Designing a minibinder against a bacterial DUF4326 domain

The site on this bacterial DUF4326 domain-containing protein posed an awkward chemical problem. It was built largely from loops and rich in arginine and tryptophan, so a binder had to accommodate positive charge while covering aromatic rings and long aliphatic stems. The starting point was a helical minibinder of 74 residues. All structures and binding outcomes here were computed, not measured.

Target sequence: MPARLQRQRRKGWTAPDGAIYVGRGSRWGNHWVAWRDTDGECWWVSCGGCHHGPFADREEAHQQAADLYRTDLTTPGPHHTRLIDPVPTPADAWKHLRGRDLMCWCRPDLPCHADILLTIANDQHPAF

Starting binder: MSLEKLVEAFFEGELEAEEFLNKVLKKYTVKEIKKELKKALKEGGYLVSDNSEEQVIEDINHEFYEFQPGFRLN

Folding the sequences together gives this model.
Amino acid sequence: MPARLQRQRRKGWTAPDGAIYVGRGSRWGNHWVAWRDTDGECWWVSCGGCHHGPFADREEAHQQAADLYRTDLTTPGPHHTRLIDPVPTPADAWKHLRGRDLMCWCRPDLPCHADILLTIANDQHPAF
Amino acid sequence: MSLEKLVEAFFEGELEAEEFLNKVLKKYTVKEIKKELKKALKEGGYLVSDNSEEQVIEDINHEFYEFQPGFRLN
């Protein structure tokens, strides 16, 4: 079963063979950013001038960032919050990521757009 | 603890971003912290063969953004 992996910064760490990096800077990156308000009371999710929230905690914010990524990936046409062209599609994920382990920097205990990509890439059909 | 050791602990995964930032911003300037982080990245063996320095810097910036939105390495 293909898995979500956390890329590590520590010395001597190397990516497993066949794993694909899907974090920011790749074509698969998530432009939605979870962040904590300066007073520390709540969390937000933002891309450019578009803001979602407030959320009670980090996990909830990261789930929202992943859900927004799902919407971007599965909705045809241009996205107001995306500047990267071309925008990945579910067909792109199925074609290029199927059966592959996916790496990002996100902690394993937090929701991540890599979870969205794993599900879509390994679905037998785009049965939304 | 020295800045170098705090940065090493952060890269090794022994300190999470929030705790790291709280500790270093208490004692050191933003300029000092950025310099040490960049030094560790270039010289500490933390780049992997399929990463660019830019990709790792951007990922650290996003992790820091969660807790210190104005703090960017670049």

Each mutant was made from the working design, the best so far, and compared with it. Mutations are always in the binder, and the target's residues are identified as such.

1. Carrying Asp59→Pro and Phe67→Ile, the binder was predicted to bind far worse, and no reliable complex emerged. Both positions lay in the fourth helix, with Asp59 against target Trp105 and Phe67 against target Arg36, Trp43 and Arg58. Proline probably disturbed the helix, and isoleucine offered no flat ring, but their effects could not be separated.

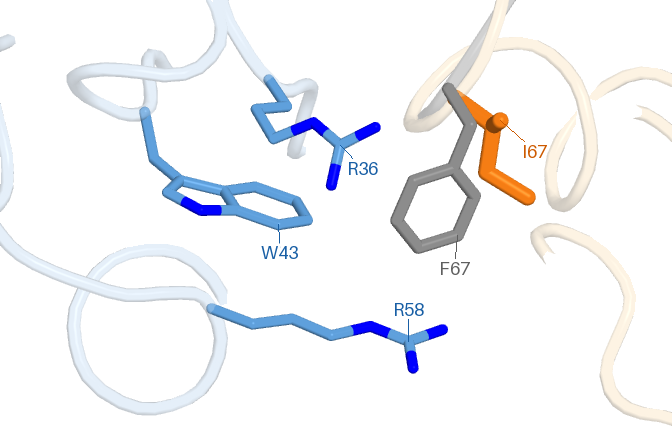
Phe67→Ile overlaid on the earlier pose near target Arg36, Trp43 and Arg58, with the old side chain gray, the new one orange and target residues blue. The close-ups each come from a single predicted structure, whose polar contacts are dashed; the discussion ignores those that don't recur across predictions.

2. Once Val56→Ser and His62→Asp were in the sequence, predicted affinity fell steeply and the pose became uncertain. In the fourth helix, Val56 had touched target Trp105, while His62 had hydrogen-bonded to target Arg24 and met target Val33. Smaller polar replacements may have covered these surfaces poorly, despite aspartate's complementary charge.

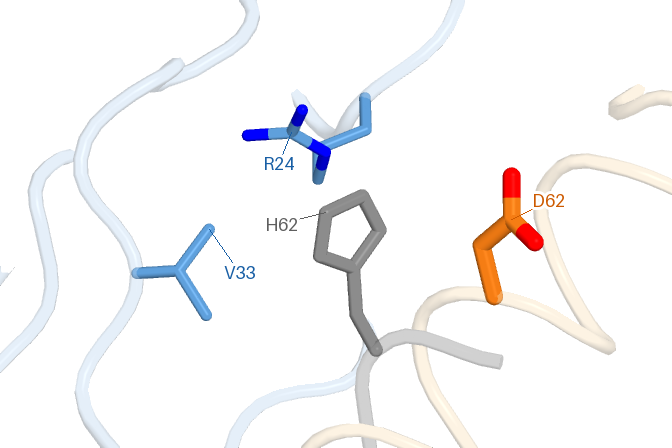
His62→Asp overlaid on the earlier pose, with target Arg24 and Val33.

3. As for Val56→Leu with His62→Gln, modelled binding was about unchanged. Leucine kept target Trp105 and also reached target Arg9, which binder Tyr46 released. Glutamine preserved the hydrogen bond to target Arg24 but lost target Val33. Retaining hydrophobic bulk and a longer polar side chain apparently sufficed.

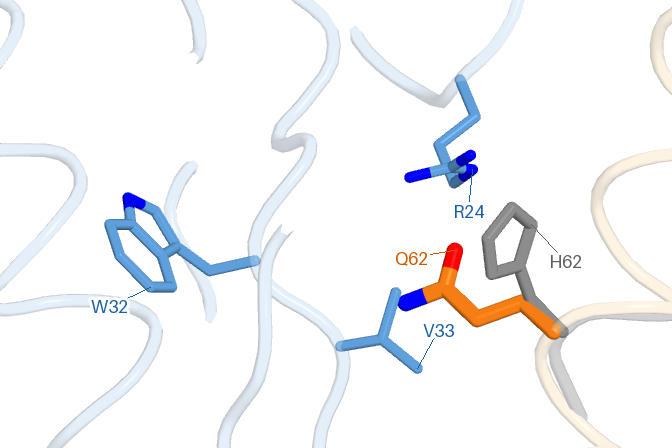
His62→Gln with target Arg24, Trp32 and Val33.

4. With Tyr46→Glu and Pro69→Asn, the binder was expected to bind much worse and could not be placed with confidence. Both were loop residues. Tyr46 had lain along target Arg9, Arg10 and Lys11, whereas Pro69 had no persistent contact. Losing the ring was the likelier cause, although removing proline could also have loosened the tail.

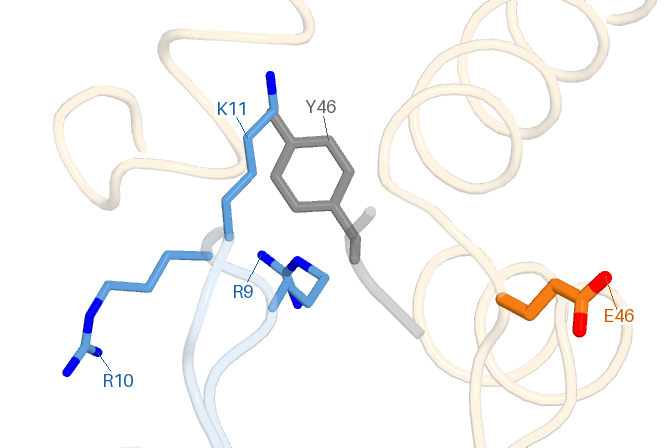
Tyr46→Glu overlaid on the earlier pose, with target Arg9, Arg10 and Lys11.

5. After Glu66→Ile alone, in the fourth helix, predicted affinity was lower. Isoleucine kept the backbone hydrogen bond to target Arg36 and the contact with target Trp43, but lost the salt bridge to target Arg58 and the hydrogen bond to target His62. Binder Glu12 and Tyr46 also shed contacts. The carboxylate thus appeared to supply something that packing could not replace.

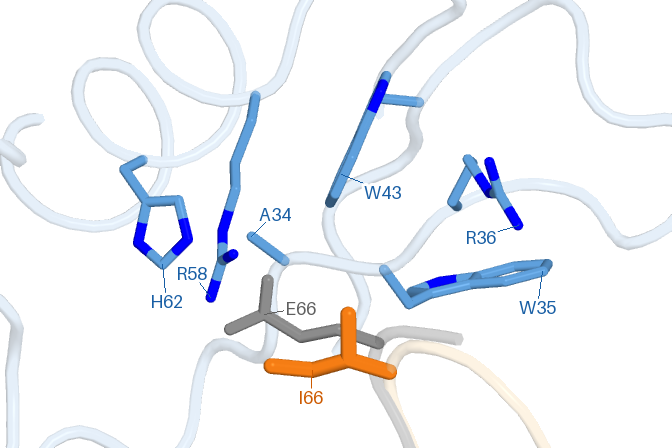
Glu66→Ile with target Trp35, Arg36, Trp43, Arg58 and His62.

6. For Phe10→Glu with Gln55→Ala, computed binding was far weaker, with no dependable pose. Phe10, in the first helix, had rested against target Arg9 and hydrogen-bonded to it through the backbone. Gln55, in the fourth, had only grazed target Tyr21. I suspected the missing phenyl ring, which may also have supported the binder's fold.

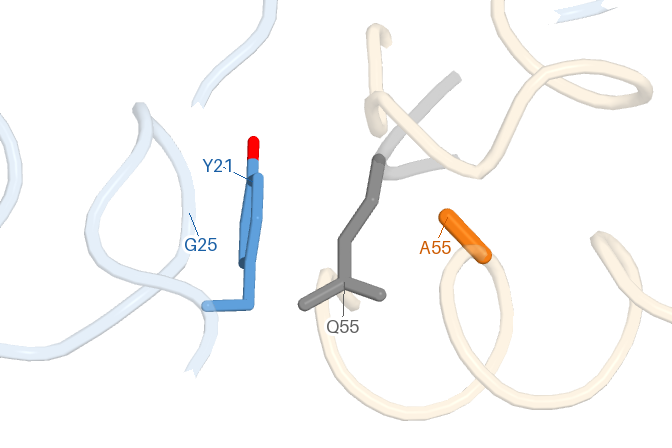
Gln55→Ala overlaid on the earlier pose, with target Tyr21 and Gly25.

7. Carrying Leu25→Ser and Asn51→Ala, the binder was predicted to bind much as before. Position 25, in the second helix, stayed clear of the target. Loop residue 51 lost its hydrogen bond and most of its contact with target Arg7, suggesting that the amide contributed little. Elsewhere, the backbone of binder Gly44 gained a hydrogen bond to target Lys11.

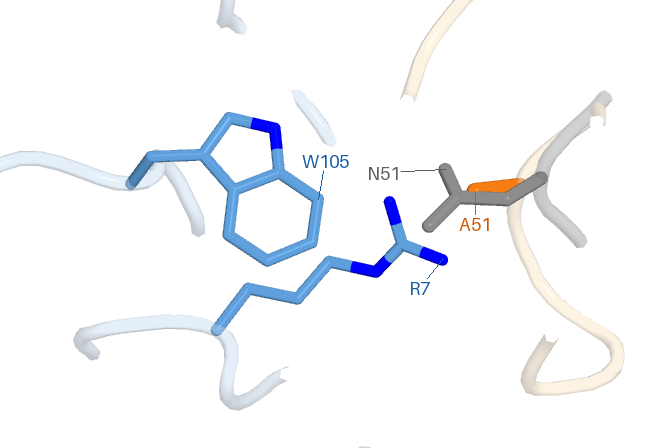
Asn51→Ala with target Arg7 and Trp105.

8. Once Phe10→Lys and Glu66→Ala were introduced, expected affinity dropped sharply and the model found no convincing complex. Lysine put a positive charge where the ring had met target Arg9, and alanine removed the carboxylate serving target Arg58 and His62. Either could have contributed.

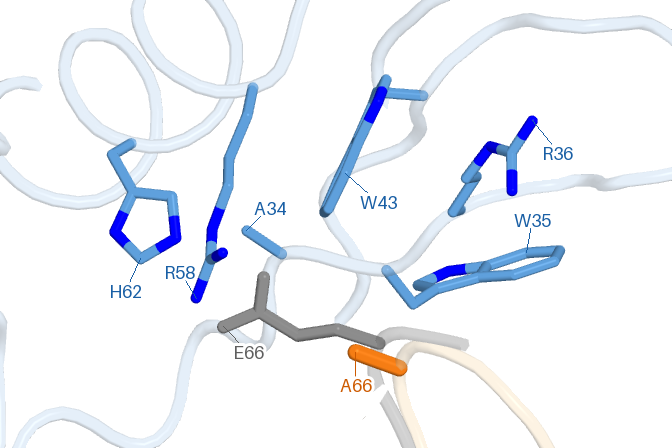
Glu66→Ala with target Trp35, Arg36, Trp43, Arg58 and His62.

9. Turning to Val30→Ala with Asn51→Ile, predicted binding was tighter, and this mutant became the working design. Position 30, in the third helix, remained off the interface. Isoleucine gave up the hydrogen bond to target Arg7 but packed against it and target Tyr21 and Trp105, a plausible source of the gain. Binder Gly44 bonded to target Lys11, while Tyr46 lost target Arg9 and Val48 lost target Trp13.

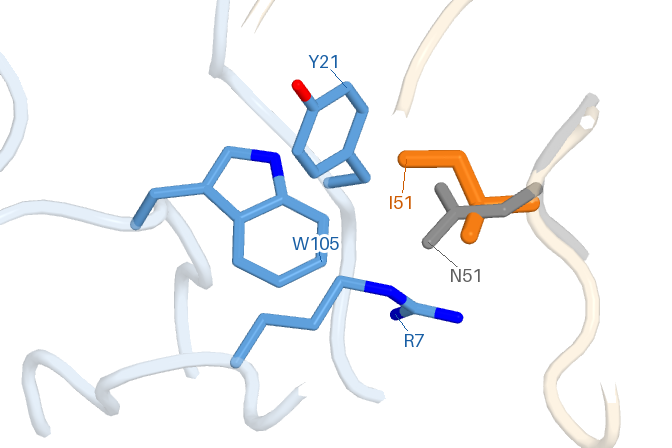
Asn51→Ile with target Arg7, Tyr21 and Trp105.

10. With Glu12→Ile and Phe67→Leu, the binder was predicted to bind far worse. Residue 12, in the first helix, largely withdrew from target Arg10, and leucine only brushed target Arg36, Trp43 and Arg58. Extra contacts from binder Tyr46 and Glu66 did not make up the difference. As in mutant 1, an aliphatic residue seemed a poor substitute for a ring that could stack against arginine and tryptophan.

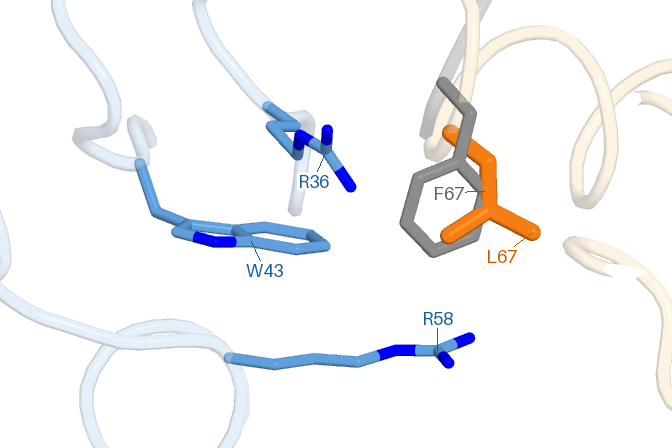
Phe67→Leu with target Arg36, Trp43 and Arg58.

11. Once Glu14→Asp was in place, predicted affinity rose, and the mutation was kept. This loop position made no lasting target contact in either form. Binder Val48 regained target Trp13, while Ile51 lost target Tyr21 and Trp105. The contacts did not explain the improvement.

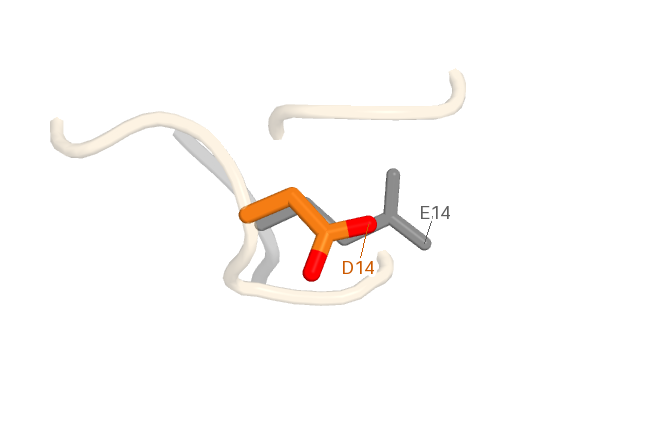
Glu14→Asp, with no target residue close enough to be drawn.

12. As for Ile51→Ala with Glu53→Pro, modelled binding was looser. Alanine no longer reached target Arg7, and position 53, early in the fourth helix, remained out of contact. Binder Phe11 and Glu12 also lost their hold on target Arg10. Either the shortened side chain or the proline's backbone constraint could have been responsible.

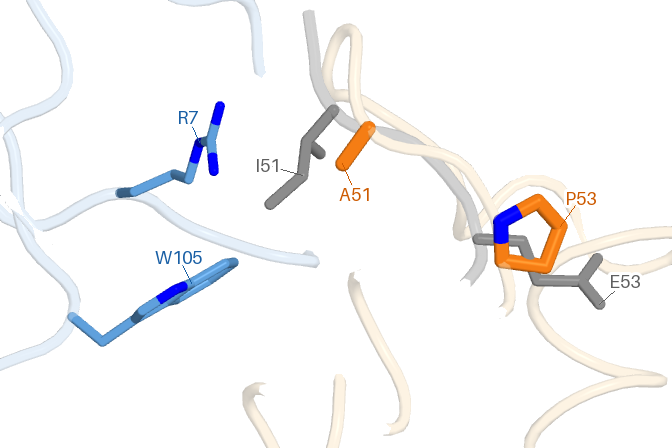
Ile51→Ala and Glu53→Pro with target Arg7 and Trp105.

13. Carrying Ile60→Val alone, in the fourth helix, the binder was expected to bind worse. Valine still touched target Arg9, but neighbouring contacts shifted. Among other changes, binder Phe10 gained a backbone hydrogen bond to target Arg9, Phe11 lost its bond to target Arg10, and Val48 left target Trp13. In this background, one less carbon may have changed how the target loop sat.

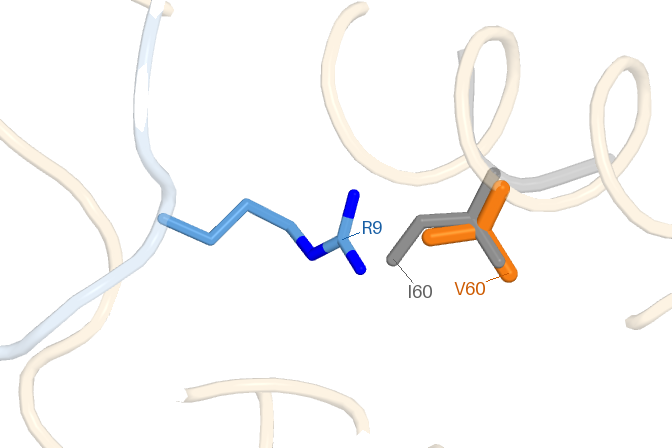
Ile60→Val with target Arg9.

14. After Val48→Phe and Glu66→Leu, predicted affinity was much lower and the binding mode unresolved. Loop residue Val48 had met target Trp13, where phenylalanine may have been too bulky. Leucine again removed the charge facing target Arg58, so the ring could not be judged on its own.

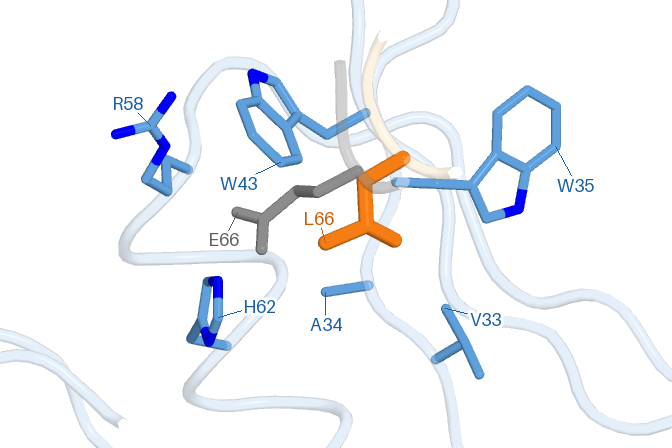
Glu66→Leu with target Trp35, Trp43, Arg58 and His62.

15. For Glu32→Gln with Asp50→Glu, computed binding stayed about level. Position 32, in the third helix, made no sustained target contact. Loop residue 50 kept its salt bridge to target Arg7, which seemed to accept either length of acid, although binder Val48 slipped off target Trp13.

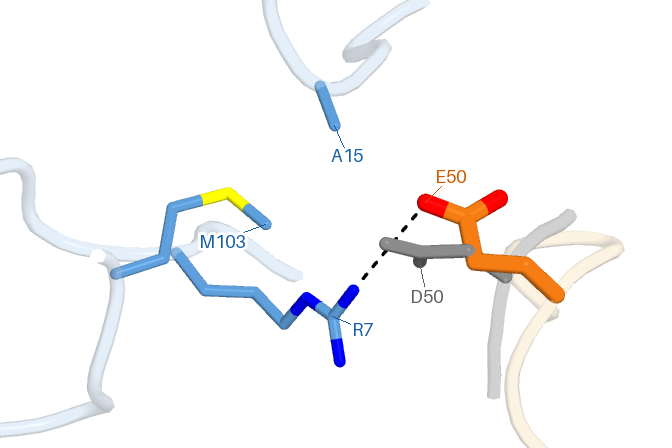
Asp50→Glu with target Arg7, Ala15 and Met103.

16. With Phe11→His and Glu12→Lys in the first helix, the binder was predicted to bind worse. Histidine hydrogen-bonded to target Arg9, but phenylalanine's packing there and its backbone bond to target Arg10 disappeared. Lysine scarcely reached target Arg10, perhaps through charge repulsion. Binder Glu63 also lost its salt bridge to target Arg9, although Phe10 and Tyr46 gained contacts with that arginine.

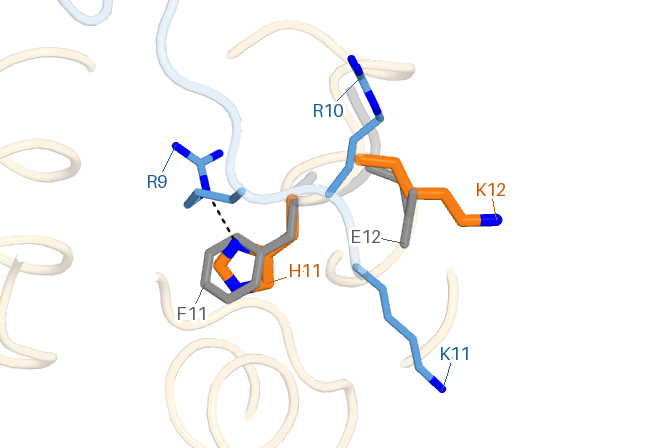
Phe11→His and Glu12→Lys with target Arg9, Arg10 and Lys11.

17. Once Leu47→Gly and Val48→Pro were in the loop, predicted affinity was higher, and both were carried forward. Leu47 had made no stable contact, but glycine formed a backbone-to-backbone hydrogen bond with target Arg9. Where valine had met only target Trp13, proline also reached target Arg7, Arg9 and Trp105. Glycine's freedom and proline's compact ring probably let the loop settle closer, though neither was tested alone. Binder Glu12 lost target Arg10, and Asp59 lost a hydrogen bond to target Tyr21.

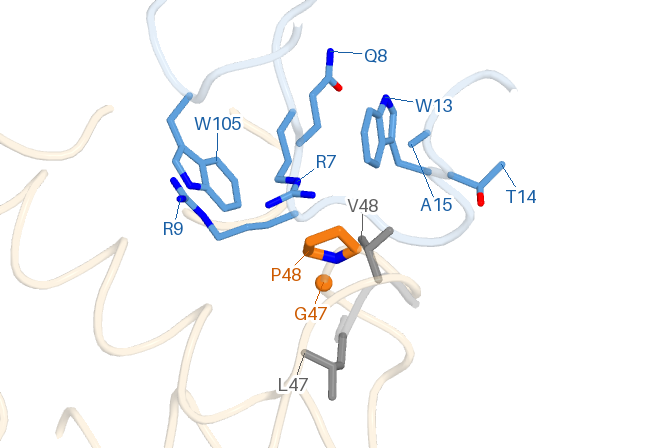
Leu47→Gly and Val48→Pro with target Arg7, Arg9, Trp13 and Trp105.

18. Regarding Gly44→Glu with Ile60→Val, modelled binding was essentially unchanged, so neither was kept. Residue 44, in the third helix, went from skimming target Lys11 to hydrogen-bonding with it through the backbone, and valine still met target Arg9. The new bond or the remodelled loop may have offset the cost seen in mutant 13.

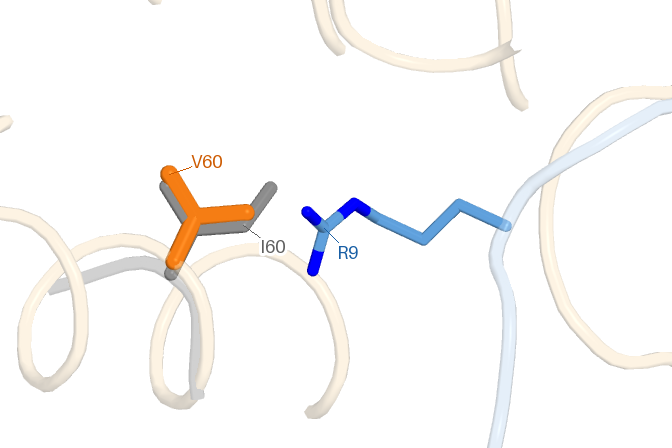
Ile60→Val with target Arg9.

19. Carrying Ile51→Ala alone, the binder was predicted to bind worse. Contact with target Arg7 dwindled, even as binder Asp50 gained a backbone hydrogen bond to it. Together with mutants 7, 9 and 12, this suggested that alanine and asparagine were roughly equivalent here, while isoleucine added useful hydrophobic contact.

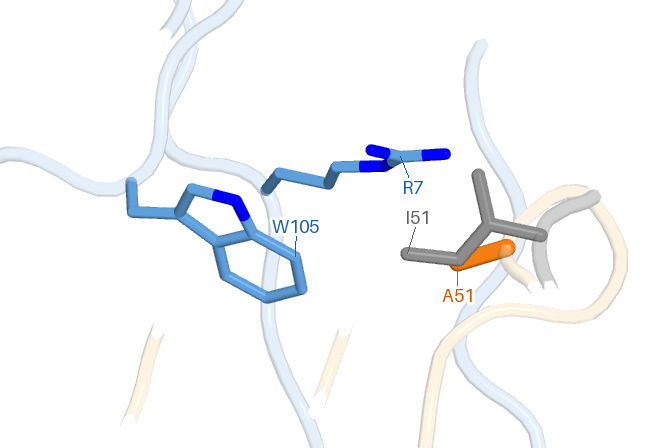
Ile51→Ala with target Arg7 and Trp105.

The best design was mutant 17, which combined Glu14→Asp, Val30→Ala, Leu47→Gly, Val48→Pro and Asn51→Ile. It was predicted to bind far better than the start, with a confidently modelled interface.

Final binder: MSLEKLVEAFFEGDLEAEEFLNKVLKKYTAKEIKKELKKALKEGGYGPSDISEEQVIEDINHEFYEFQPGFRLN

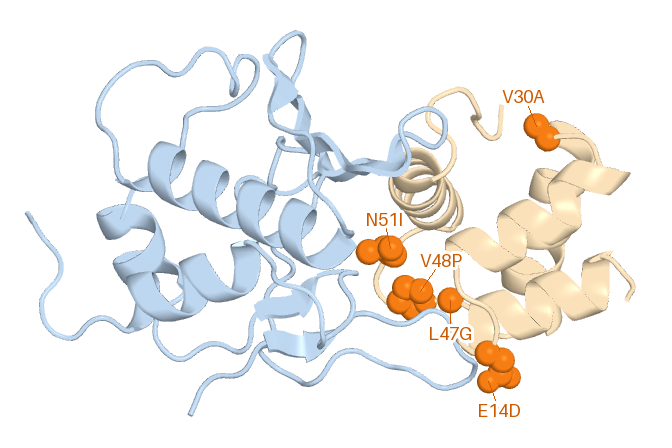
The final complex, with the target pale blue, the binder pale orange and side chains that differ from the start shown as orange spheres.

The predictions favored a binder that enclosed the target's basic loop, especially target Arg9, with the rings of binder Phe10, Phe11 and Tyr46, hydrophobic residues at 56 and 60, and a salt bridge from Glu63. Gly47 and Pro48 added a backbone hydrogen bond and a close fit against target Trp13 and Trp105, the latter also met by binder Asp59. Target Arg7 was best served by an acid at 50 and isoleucine at 51.

On the neighbouring patch, the predictions favored Glu66 facing target Arg58 and His62, and an aromatic ring at 67 against target Trp43 and Arg58. Histidine or glutamine at binder position 62 suited target Arg24. Binder Tyr65, against target Val33 and Trp35, and Glu18, paired with target Arg36, were never varied.

The clearest changes to avoid were removing the carboxylate at 66 and trimming Ile51 to alanine. Paired mutations also argued, less directly, against proline at 59, lysine near the basic loop, and replacing interface rings with charged or aliphatic residues. Even on this arginine-rich surface, the predictions favored well-placed acids alongside aromatic and hydrophobic packing over trading that packing for more negative charge.